Side-chain substitutions in a nanobody against an ArsR/SmtB transcription factor

The target was an ArsR/SmtB family transcription factor from Brucella pituitosa, or possibly one domain of it. The binding site lay mostly on its helices, with some neighbouring loop residues.

Target sequence: MGPFKRFSKPASPVDHHACTAAELLHVMANDKRIQMLTHLLNKEMTVGALAQAVDLCQSATSQHLAKLNALNLTERRREAQTIYYRVTSKQVRQIIEICSAGALTEPSAH

Starting binder, a 114-residue nanobody: QVQLVESGGGLVQVGGSLRLSCVVSGSMFRYGPIGWYRQAPGKRREMVADIYNPSSAEYAGSVKGRFTISRDNAKKTSYLQMNNVKPEDTGVYYCRLPLAYDYWGQGTQVTVSS

Backbone model:
């Protein structure tokens, strides 16, 4: 009889697309992916617009997006031949909020 | 705890120049775009300039060629250099940093006089 089994709420079945905590933190452990997530929390963007915003080529940006998509952290909306990405994850927003208020150093050497 | 503080506003003659500064507290400055917006009396707040990185800045058509936005990530500061100002540039200038939420400064007044 585990002392806390009955008090823990299981991961919501409605959120089958949710990743584990380790997966979320791992995919966020990259400066470019943090930049992309921050932009996508605030507006829809195409791959081209995002690549320009984070100063990467489109292929590198697409590779980063694929890592986020694999964990269902991005949402897509098609308009004709254009795909728009956005992020609505509450956990991503909360992690960025915590980091924003903290006394963390910002990387300067890239 | 993210705070944005604008400075450098004031009275400037038509055709003159003014430099605004926006200093940001907190630790996520480089991860978001930083922008300048302005609001004239009785008007809606409008975008003036946005900068994602040194090679990726956007300007409203009414200020293009006259205003220059820049950012210094080490100082967590954005600058708006306003040259050849016109009466229509009068208003309160706000900086904006969208991170987890939209963060705004309190604004600095710019008044262009003839």
């Amino acid at each position: 009889m585990g002392p806390f089994k009955r008090f823990s709420k299981p991961a919501s079945p409605v959120d089958h697309h949710a990743c584990t905590a380790a997966e979320l933190l791992h995919v966020m452990a990259n400066d470019k992916r943090i930049q992309m997530l921050t932009h996508l929390l605030n507006k829809e963007m195409t791959v081209g617009a995002l690549a320009q915003a984070v100063d990467l080529c489109q292929s590198a940006t697409s590779q980063h997006l694929a890592k986020l998509n694999a964990l269902n952290l991005t949402e897509r909306r098609r308009e004709a031949q254009t795909i728009y990405y956005r992020v609505t994850s509450k956990q991503v927003r909360q992690i960025i909020e915590i980091c924003s208020a903290g006394a963390l150093t910002e990387p300067s050497a890239h | 705890q993210v705070q944005l503080v604008e400075s450098g506003g004031g009275l400037v003659q038509v055709g003159g120049s003014l430099r605004l500064s926006c200093v940001v507290s907190g630790s996520m400055f480089r991860y978001g775009p930083i922008g300048w917006y302005r609001q004239a009396p009785g008007k809606r707040r409008e975008m003036v300039a946005d900068i994602y990185n040194p090679s990726s800045a956007e300007y409203a058509g009414s200020v293009k060629g006259r205003f220059t936005i820049s950012r210094d990530n080490a100082k967590k500061t954005s600058y708006l250099q306003m040259n050849n100002v016109k009466p229509e540039d009068t208003g309160v200038y706000y900086c904006r940093l969208p991170l987890a939420y939209d963060y705004w400064g309190q604004g600095t007044q710019v008044t262009v006089s003839s």

The site included target residues D31, I34, Q35, T38, H39, N42 and K43, the stretch from Q52 to D55, and a helical face bearing R93, I96, E97, C99, S100 and A101. The nanobody met it mainly through its three binding loops, CDR1, CDR2 and CDR3. Numbering here runs sequentially along each chain and follows no antibody convention.

Nothing was measured: all structures and outcomes were computed predictions. Each design was made from, and compared with, the best sequence so far, called the parent sequence.

Design 1. R30E/A100N probably left the binder holding the target far less tightly, according to the prediction. In the parent sequence, binder R30 formed a salt bridge with target D31, while binder A100 nestled against target R93, I96 and E97. The variant could not be placed reliably. Charge repulsion at the first position or a larger, polar side chain at the second could have been responsible.

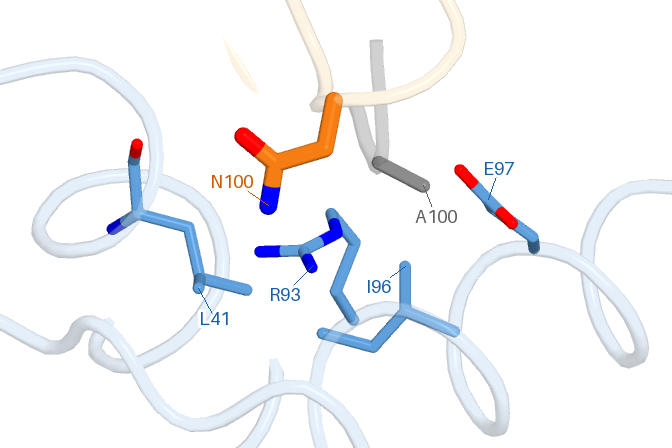
A100N beside target L41, R93, I96 and E97, with the old side chain in gray, the new one in orange and target residues in blue. Here and below, any dashes link polar atoms that lie close in one sampled model; only those that persist from model to model count as bonds in the text.

Design 2. In simulations of the complex, the S27I/G32L/Y101E variant bound much less favorably than the parent sequence. Binder S27 had hydrogen-bonded to the backbone of target C99 and G102, binder G32 had grazed target T38 and H39, and binder Y101 had lain against target R93 and E97. No dependable arrangement emerged. Possible causes were the lost serine hydroxyl, added bulk at position 32 and an acid facing target E97.

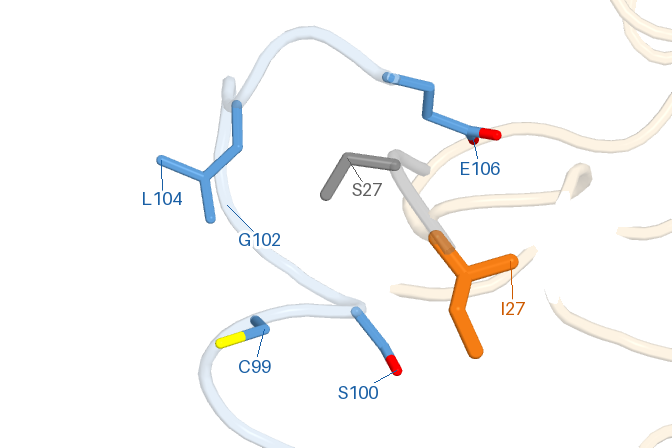
S27I, overlaid on the parent's pose, near target C99, S100, G102 and L104.

Design 3. The binder bearing M28R was predicted to engage the target far less tightly than the parent sequence did. Binder M28, in CDR1, had rested on target I96, C99 and S100, and the variant found no well-defined fit. Arginine is long and flexible like methionine, but its charge is costly to bury, which probably made it unsuitable for this largely nonpolar patch.

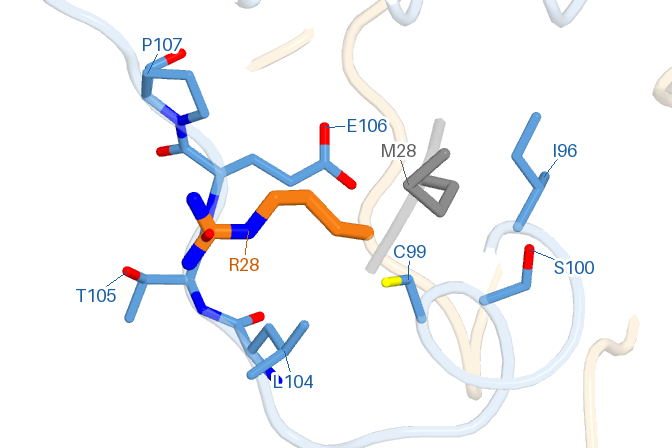
M28R, overlaid on the parent's pose, with target I96, C99, S100 and L104 to P107.

Design 4. Where S27D/M28F/Y31R was made, predicted affinity fell steeply. All three positions were in CDR1. Binder Y31 had hydrogen-bonded to target D31 and leaned on target I34, Q35 and P107, while binder S27 and M28 met the region around target C99. The new contacts were uncertain. Arginine might seem a natural partner for target D31, but it lacks tyrosine's ring, and the other substitutions obscured its own effect.

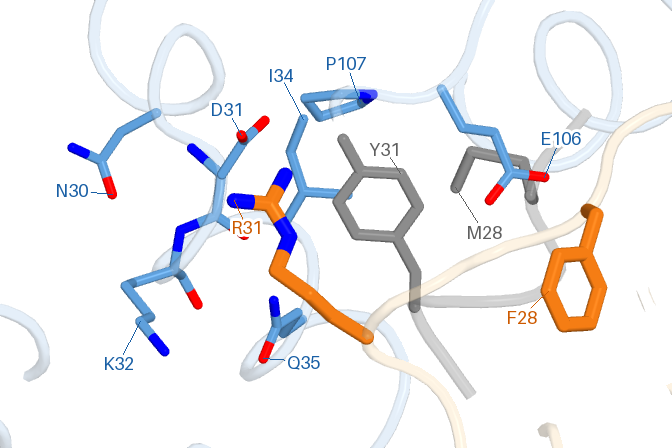
Y31R and M28F, superimposed on the parent's pose, near target D31, I34, Q35, E106 and P107.

Design 5. The bottom line on R30V/Y31R/D102Y was much poorer predicted binding. The substitutions removed both binder side chains that had bonded to target D31, and enlarged binder D102, a CDR3 residue that had only brushed target N42. No trustworthy complex resulted. In this combination, an arginine one position along apparently could not stand in for the original pair.

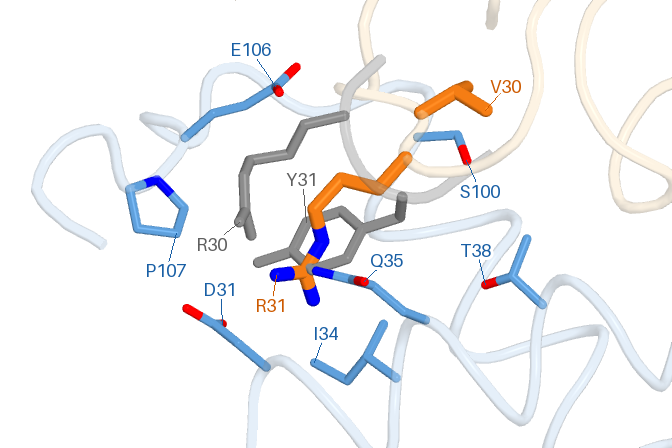
Y31R and R30V, superimposed on the parent's pose, near target D31, I34, Q35, E106 and P107.

Design 6. Y52F probably left the binder attached less tightly, as modelled. Binder Y52, in CDR2, had sat against target H39 and A53 and hydrogen-bonded to target K43. Phenylalanine kept that packing and added target Q35 and V54, but lost the hydrogen bond. Since the two residues differ only by a hydroxyl, that group seemed to be worth more than the extra packing.

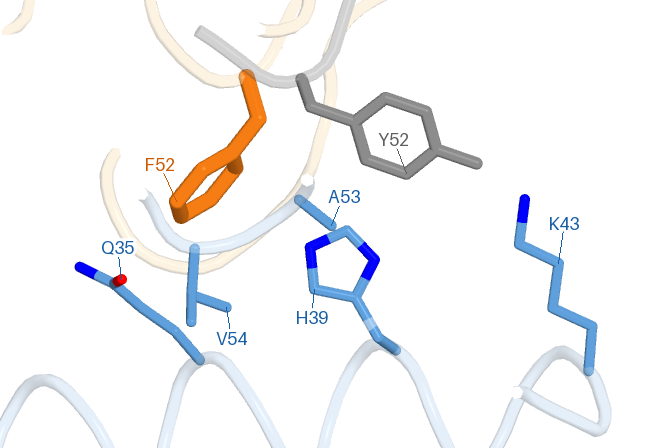
Y52F among target Q35, H39, K43, A53 and V54.

Design 7. In simulations, the S27H/N53M/P98E variant bound far less favorably than the parent sequence. Binder N53, in CDR2, had hydrogen-bonded to the backbone of target Q52 and A53, which a methionine side chain cannot readily do. The design also enlarged binder S27 near target C99 and introduced a charge where binder P98 had touched target N42. Its placement was too uncertain to separate these explanations.

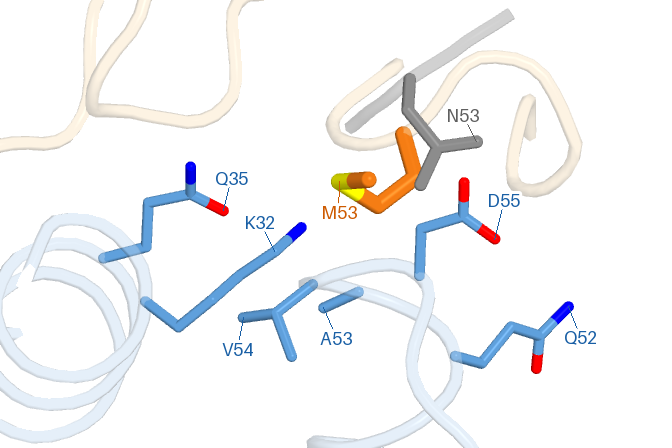
N53M, laid onto the parent's pose, with target K32, Q35 and Q52 to D55.

Design 8. The binder bearing G32L/N53M was expected to engage the target much less tightly than the parent sequence did. It settled into no clear orientation. Leucine may have crowded target T38 and H39, while methionine gave up the amide that had bonded to the backbone of target Q52 and A53. This pairing could not show which mattered more.

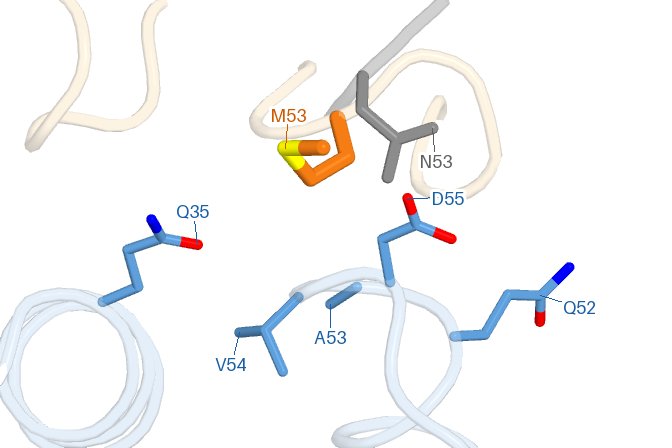
N53M beside target Q35, Q52, A53, V54 and D55.

Design 9. Where Y31D/N53D/L99Y was made, computed affinity dropped sharply. The new geometry was unresolved, but the old contacts suggested hazards. One aspartate replaced a ring beside acidic target D31, and the other could not donate hydrogen bonds to the target backbone as asparagine could. Binder L99 had bonded to target N42 through backbone, so the tyrosine's effect was harder to judge.

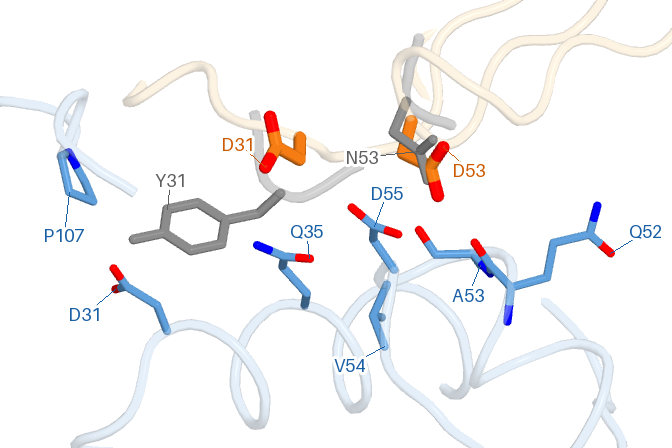
Y31D and N53D, laid onto the parent's pose, near target D31, Q35 and Q52 to D55.

Design 10. The bottom line on S27G/S56A was improved predicted binding. Binder G27 kept the backbone-to-backbone hydrogen bond with target S100 but gave up serine's contacts with target C99, G102 and L104. Binder position 56, in CDR2, skimmed target Q52 both before and after. These contacts did not explain the gain, although glycine may have eased the loop's conformation. This design became the parent sequence.

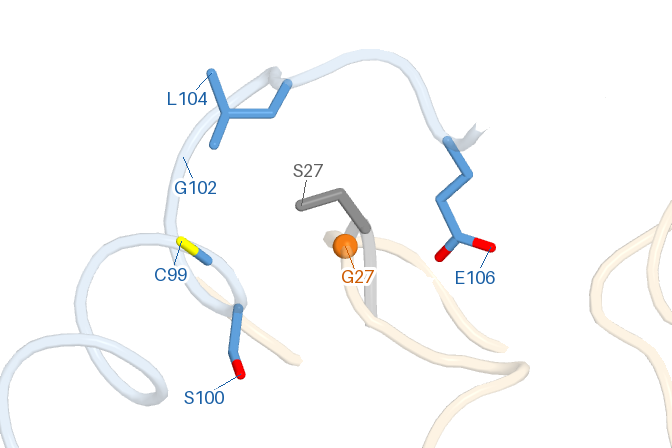
S27G with target C99, S100, G102, L104 and E106.

Design 11. Y52W/N53M/L99I probably loosened binding greatly, judging by the prediction. Tryptophan removed the hydroxyl that had reached target K43, and methionine removed the amide that had met the backbone of target Q52 and A53. Isoleucine added branching close to the backbone bond with target N42. With no convincing complex to inspect, each remained a possible cause.

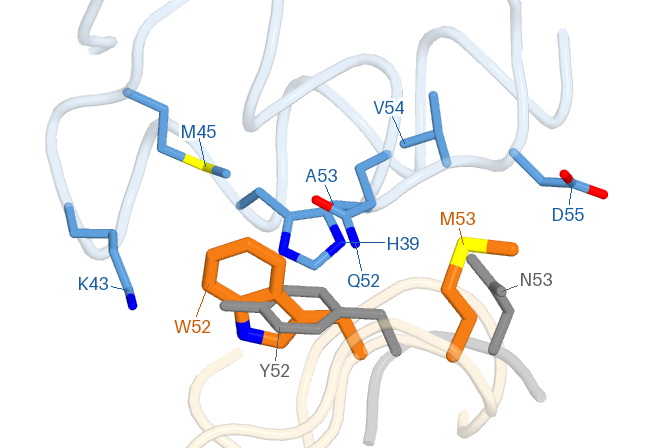
Y52W and N53M near target H39, K43, M45 and Q52 to D55.

Design 12. In the simulated complex, the L99V/Y101G variant bound far less favorably than the parent sequence. Binder V99 touched target T38 but lacked the bond to target N42. Binder G101 scarcely reached target E97, whereas tyrosine had bonded to it and also covered target R93. Binder A56 gained contact with target Q52, but binder M28 left target I96, and both binder M28 and F29 lost backbone bonds to target E106. Trimming CDR3 thus seemed to disturb CDR1 as well.

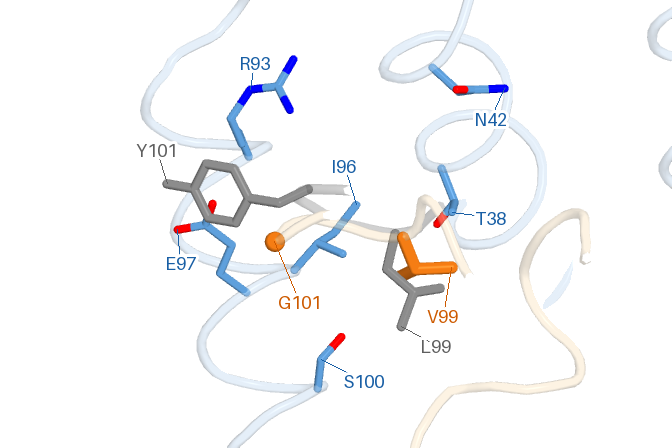
L99V and Y101G with target T38, N42, R93, I96, E97 and S100.

Design 13. The binder bearing N53E was predicted to engage the target less tightly than the parent sequence did. Glutamate hydrogen-bonded to target Q35 and lay against target V54 and D55, in place of the bonds to the backbone of target Q52 and A53. The short, neutral amide probably suited that backbone better than a longer acid beside another acid.

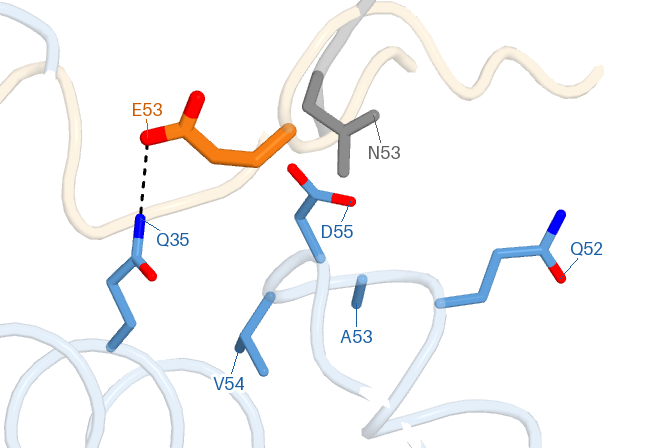
N53E beside target Q35, Q52, A53, V54 and D55.

Design 14. Where G32L was made alone, modelled affinity plunged. Binder G32 had made only glancing contact with target T38 and H39, and the variant had no reliable placement. Leucine may have lacked room, or CDR1 may have needed a backbone shape that glycine readily adopts. This substitution could have sufficed to spoil designs 2 and 8, though that did not clear its companions.

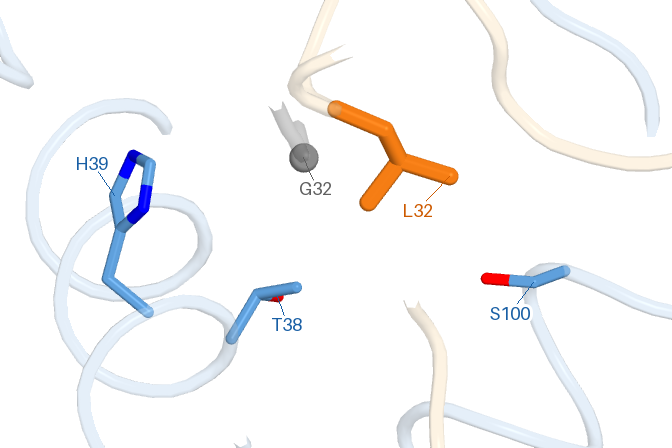
G32L with target T38, H39 and S100.

Design 15. The bottom line on A57I was better computed binding. Neither alanine nor isoleucine at this CDR2 position made lasting contact with the target, but neighbouring binder A56 now settled against target Q52. The benefit was therefore probably indirect, perhaps arising from the branched side chain steadying the loop. A57I was carried forward with S27G/S56A.

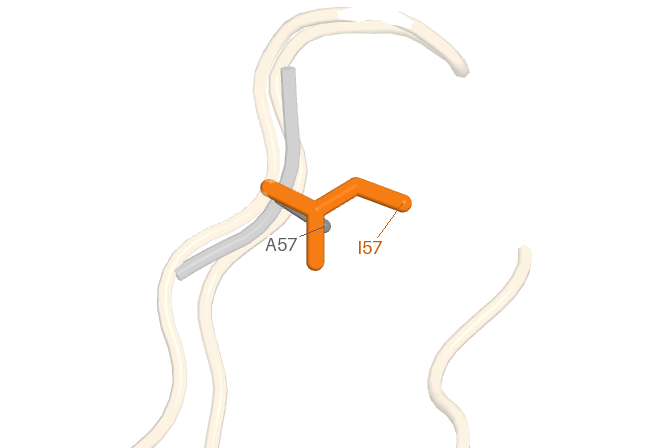
A57I, with no target residue close enough to be drawn.

Design 16. F29N probably left the binder far less tightly bound, as computed. Binder F29, in CDR1, had contacted the target only through a backbone hydrogen bond to E106, which asparagine could in principle also make. Even so, the variant yielded no credible bound arrangement. The ring may have supported the shape of the binder's own loop.

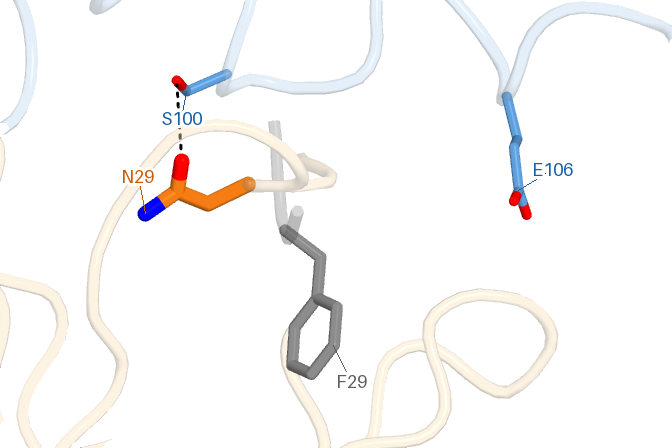
F29N near target S100 and E106.

Design 17. In simulations, the M28H/Y101K variant bound much less favorably than the parent sequence. Binder H28 hydrogen-bonded to the backbone of target C99 and S100 but did not reach target I96. Binder K101 held no stable contact, despite the charge on target E97. Binder K76 gained a salt bridge with target E106, while binder V2 and G27 lost their contacts with target S100 and binder Y31 lost its packing against target D31. New polar bonds apparently could not repay those losses.

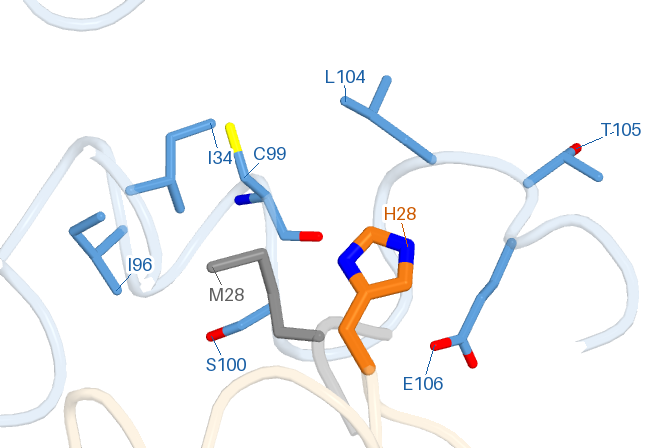
M28H among target I34, I96, C99, S100 and L104 to E106.

Design 18. The binder bearing F29W was modelled as engaging the target less tightly than the parent sequence did. The backbone bond to target E106 survived and binder L99 gained contact with target T38, so the contacts did not account for the decline. The penalty was milder than for asparagine, suggesting that an aromatic residue helped here and that phenylalanine was the better size.

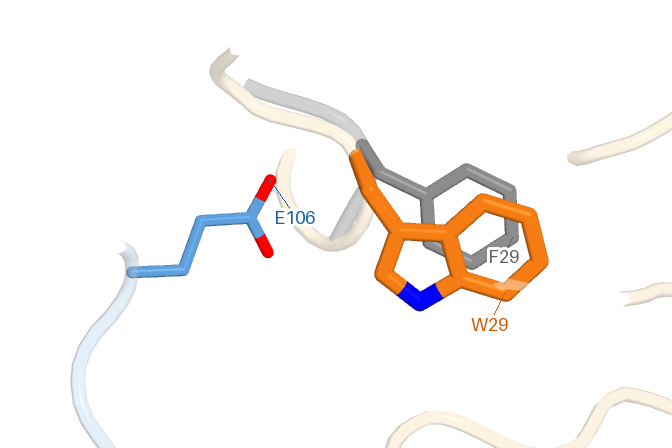
F29W beside target E106.

Design 19. Where S55R/P98L/D102S was made, predicted affinity climbed. Binder S55, in CDR2, had had no regular partner, whereas arginine formed a salt bridge with target D55, which binder N53 now also touched. In CDR3, L98 rested on target N42 as proline had, and S102 gave up aspartate's faint contact there. The salt bridge was a plausible source of the gain, but no variant isolated it. All three substitutions were kept.

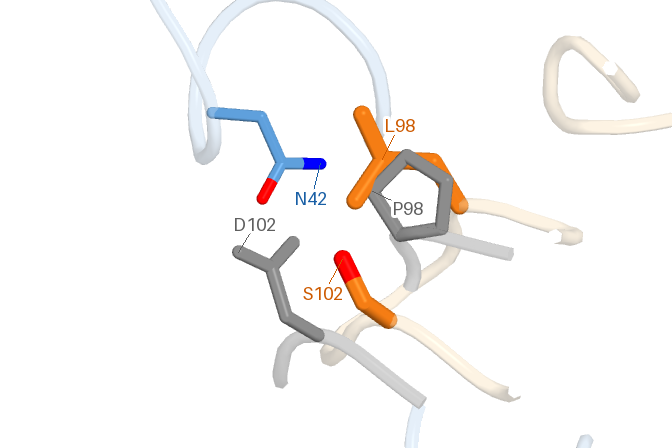
P98L and D102S near target N42.

The best design overall was design 19, carrying S27G/S55R/S56A/A57I/P98L/D102S. It was predicted to bind far better than the starting nanobody, and its interface was modelled with confidence.

Final sequence: QVQLVESGGGLVQVGGSLRLSCVVSGGMFRYGPIGWYRQAPGKRREMVADIYNPRAIEYAGSVKGRFTISRDNAKKTSYLQMNNVKPEDTGVYYCRLLLAYSYWGQGTQVTVSS

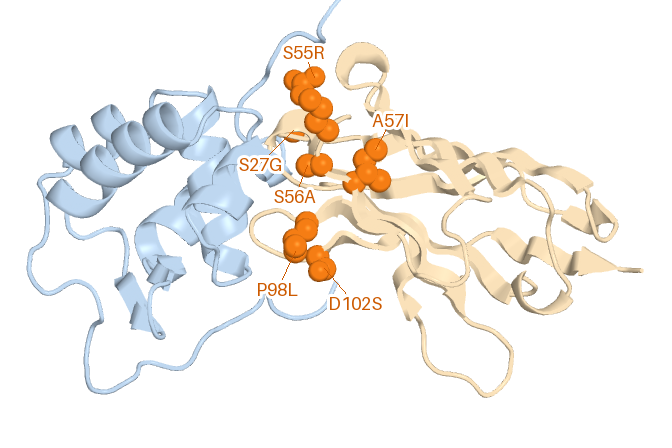
The whole final complex, with the target in pale blue, the binder in pale orange and side chains that differ from the start as orange spheres.

In CDR1, the predictions favored a flexible, nonpolar methionine at binder position 28 against target I96, C99 and S100, with glycine at 32 and phenylalanine at 29, both perhaps serving loop shape. Binder Y31 supplied a ring and a hydrogen bond to the patch around target D31, although it was only ever replaced in combination. Binder Q1, V2 and G27 secured the edge at target S100 and A101. The early contacts of binder R30, and those with target E106, were not prominent in the final complex.

In CDR2, the predictions favored specific polar partners: tyrosine at 52 for target K43 and asparagine at 53 for the backbone of target Q52 and A53. The best design added arginine at 55 facing target D55, and a small alanine at 56 followed by isoleucine at 57. In CDR3, it placed L98 and L99 at target N42, with the small A100 and aromatic Y101 on the helical face formed by target R93, I96 and E97.

The changes to avoid, by these predictions, were arginine at binder position 28, a small polar residue or a larger ring at 29, bulk at 32, loss of the hydroxyl at 52 and an acid at 53. Every combination that removed binder Y31 or Y101 also fared poorly. The predicted gains came from keeping these central side chains and adjusting the positions around them.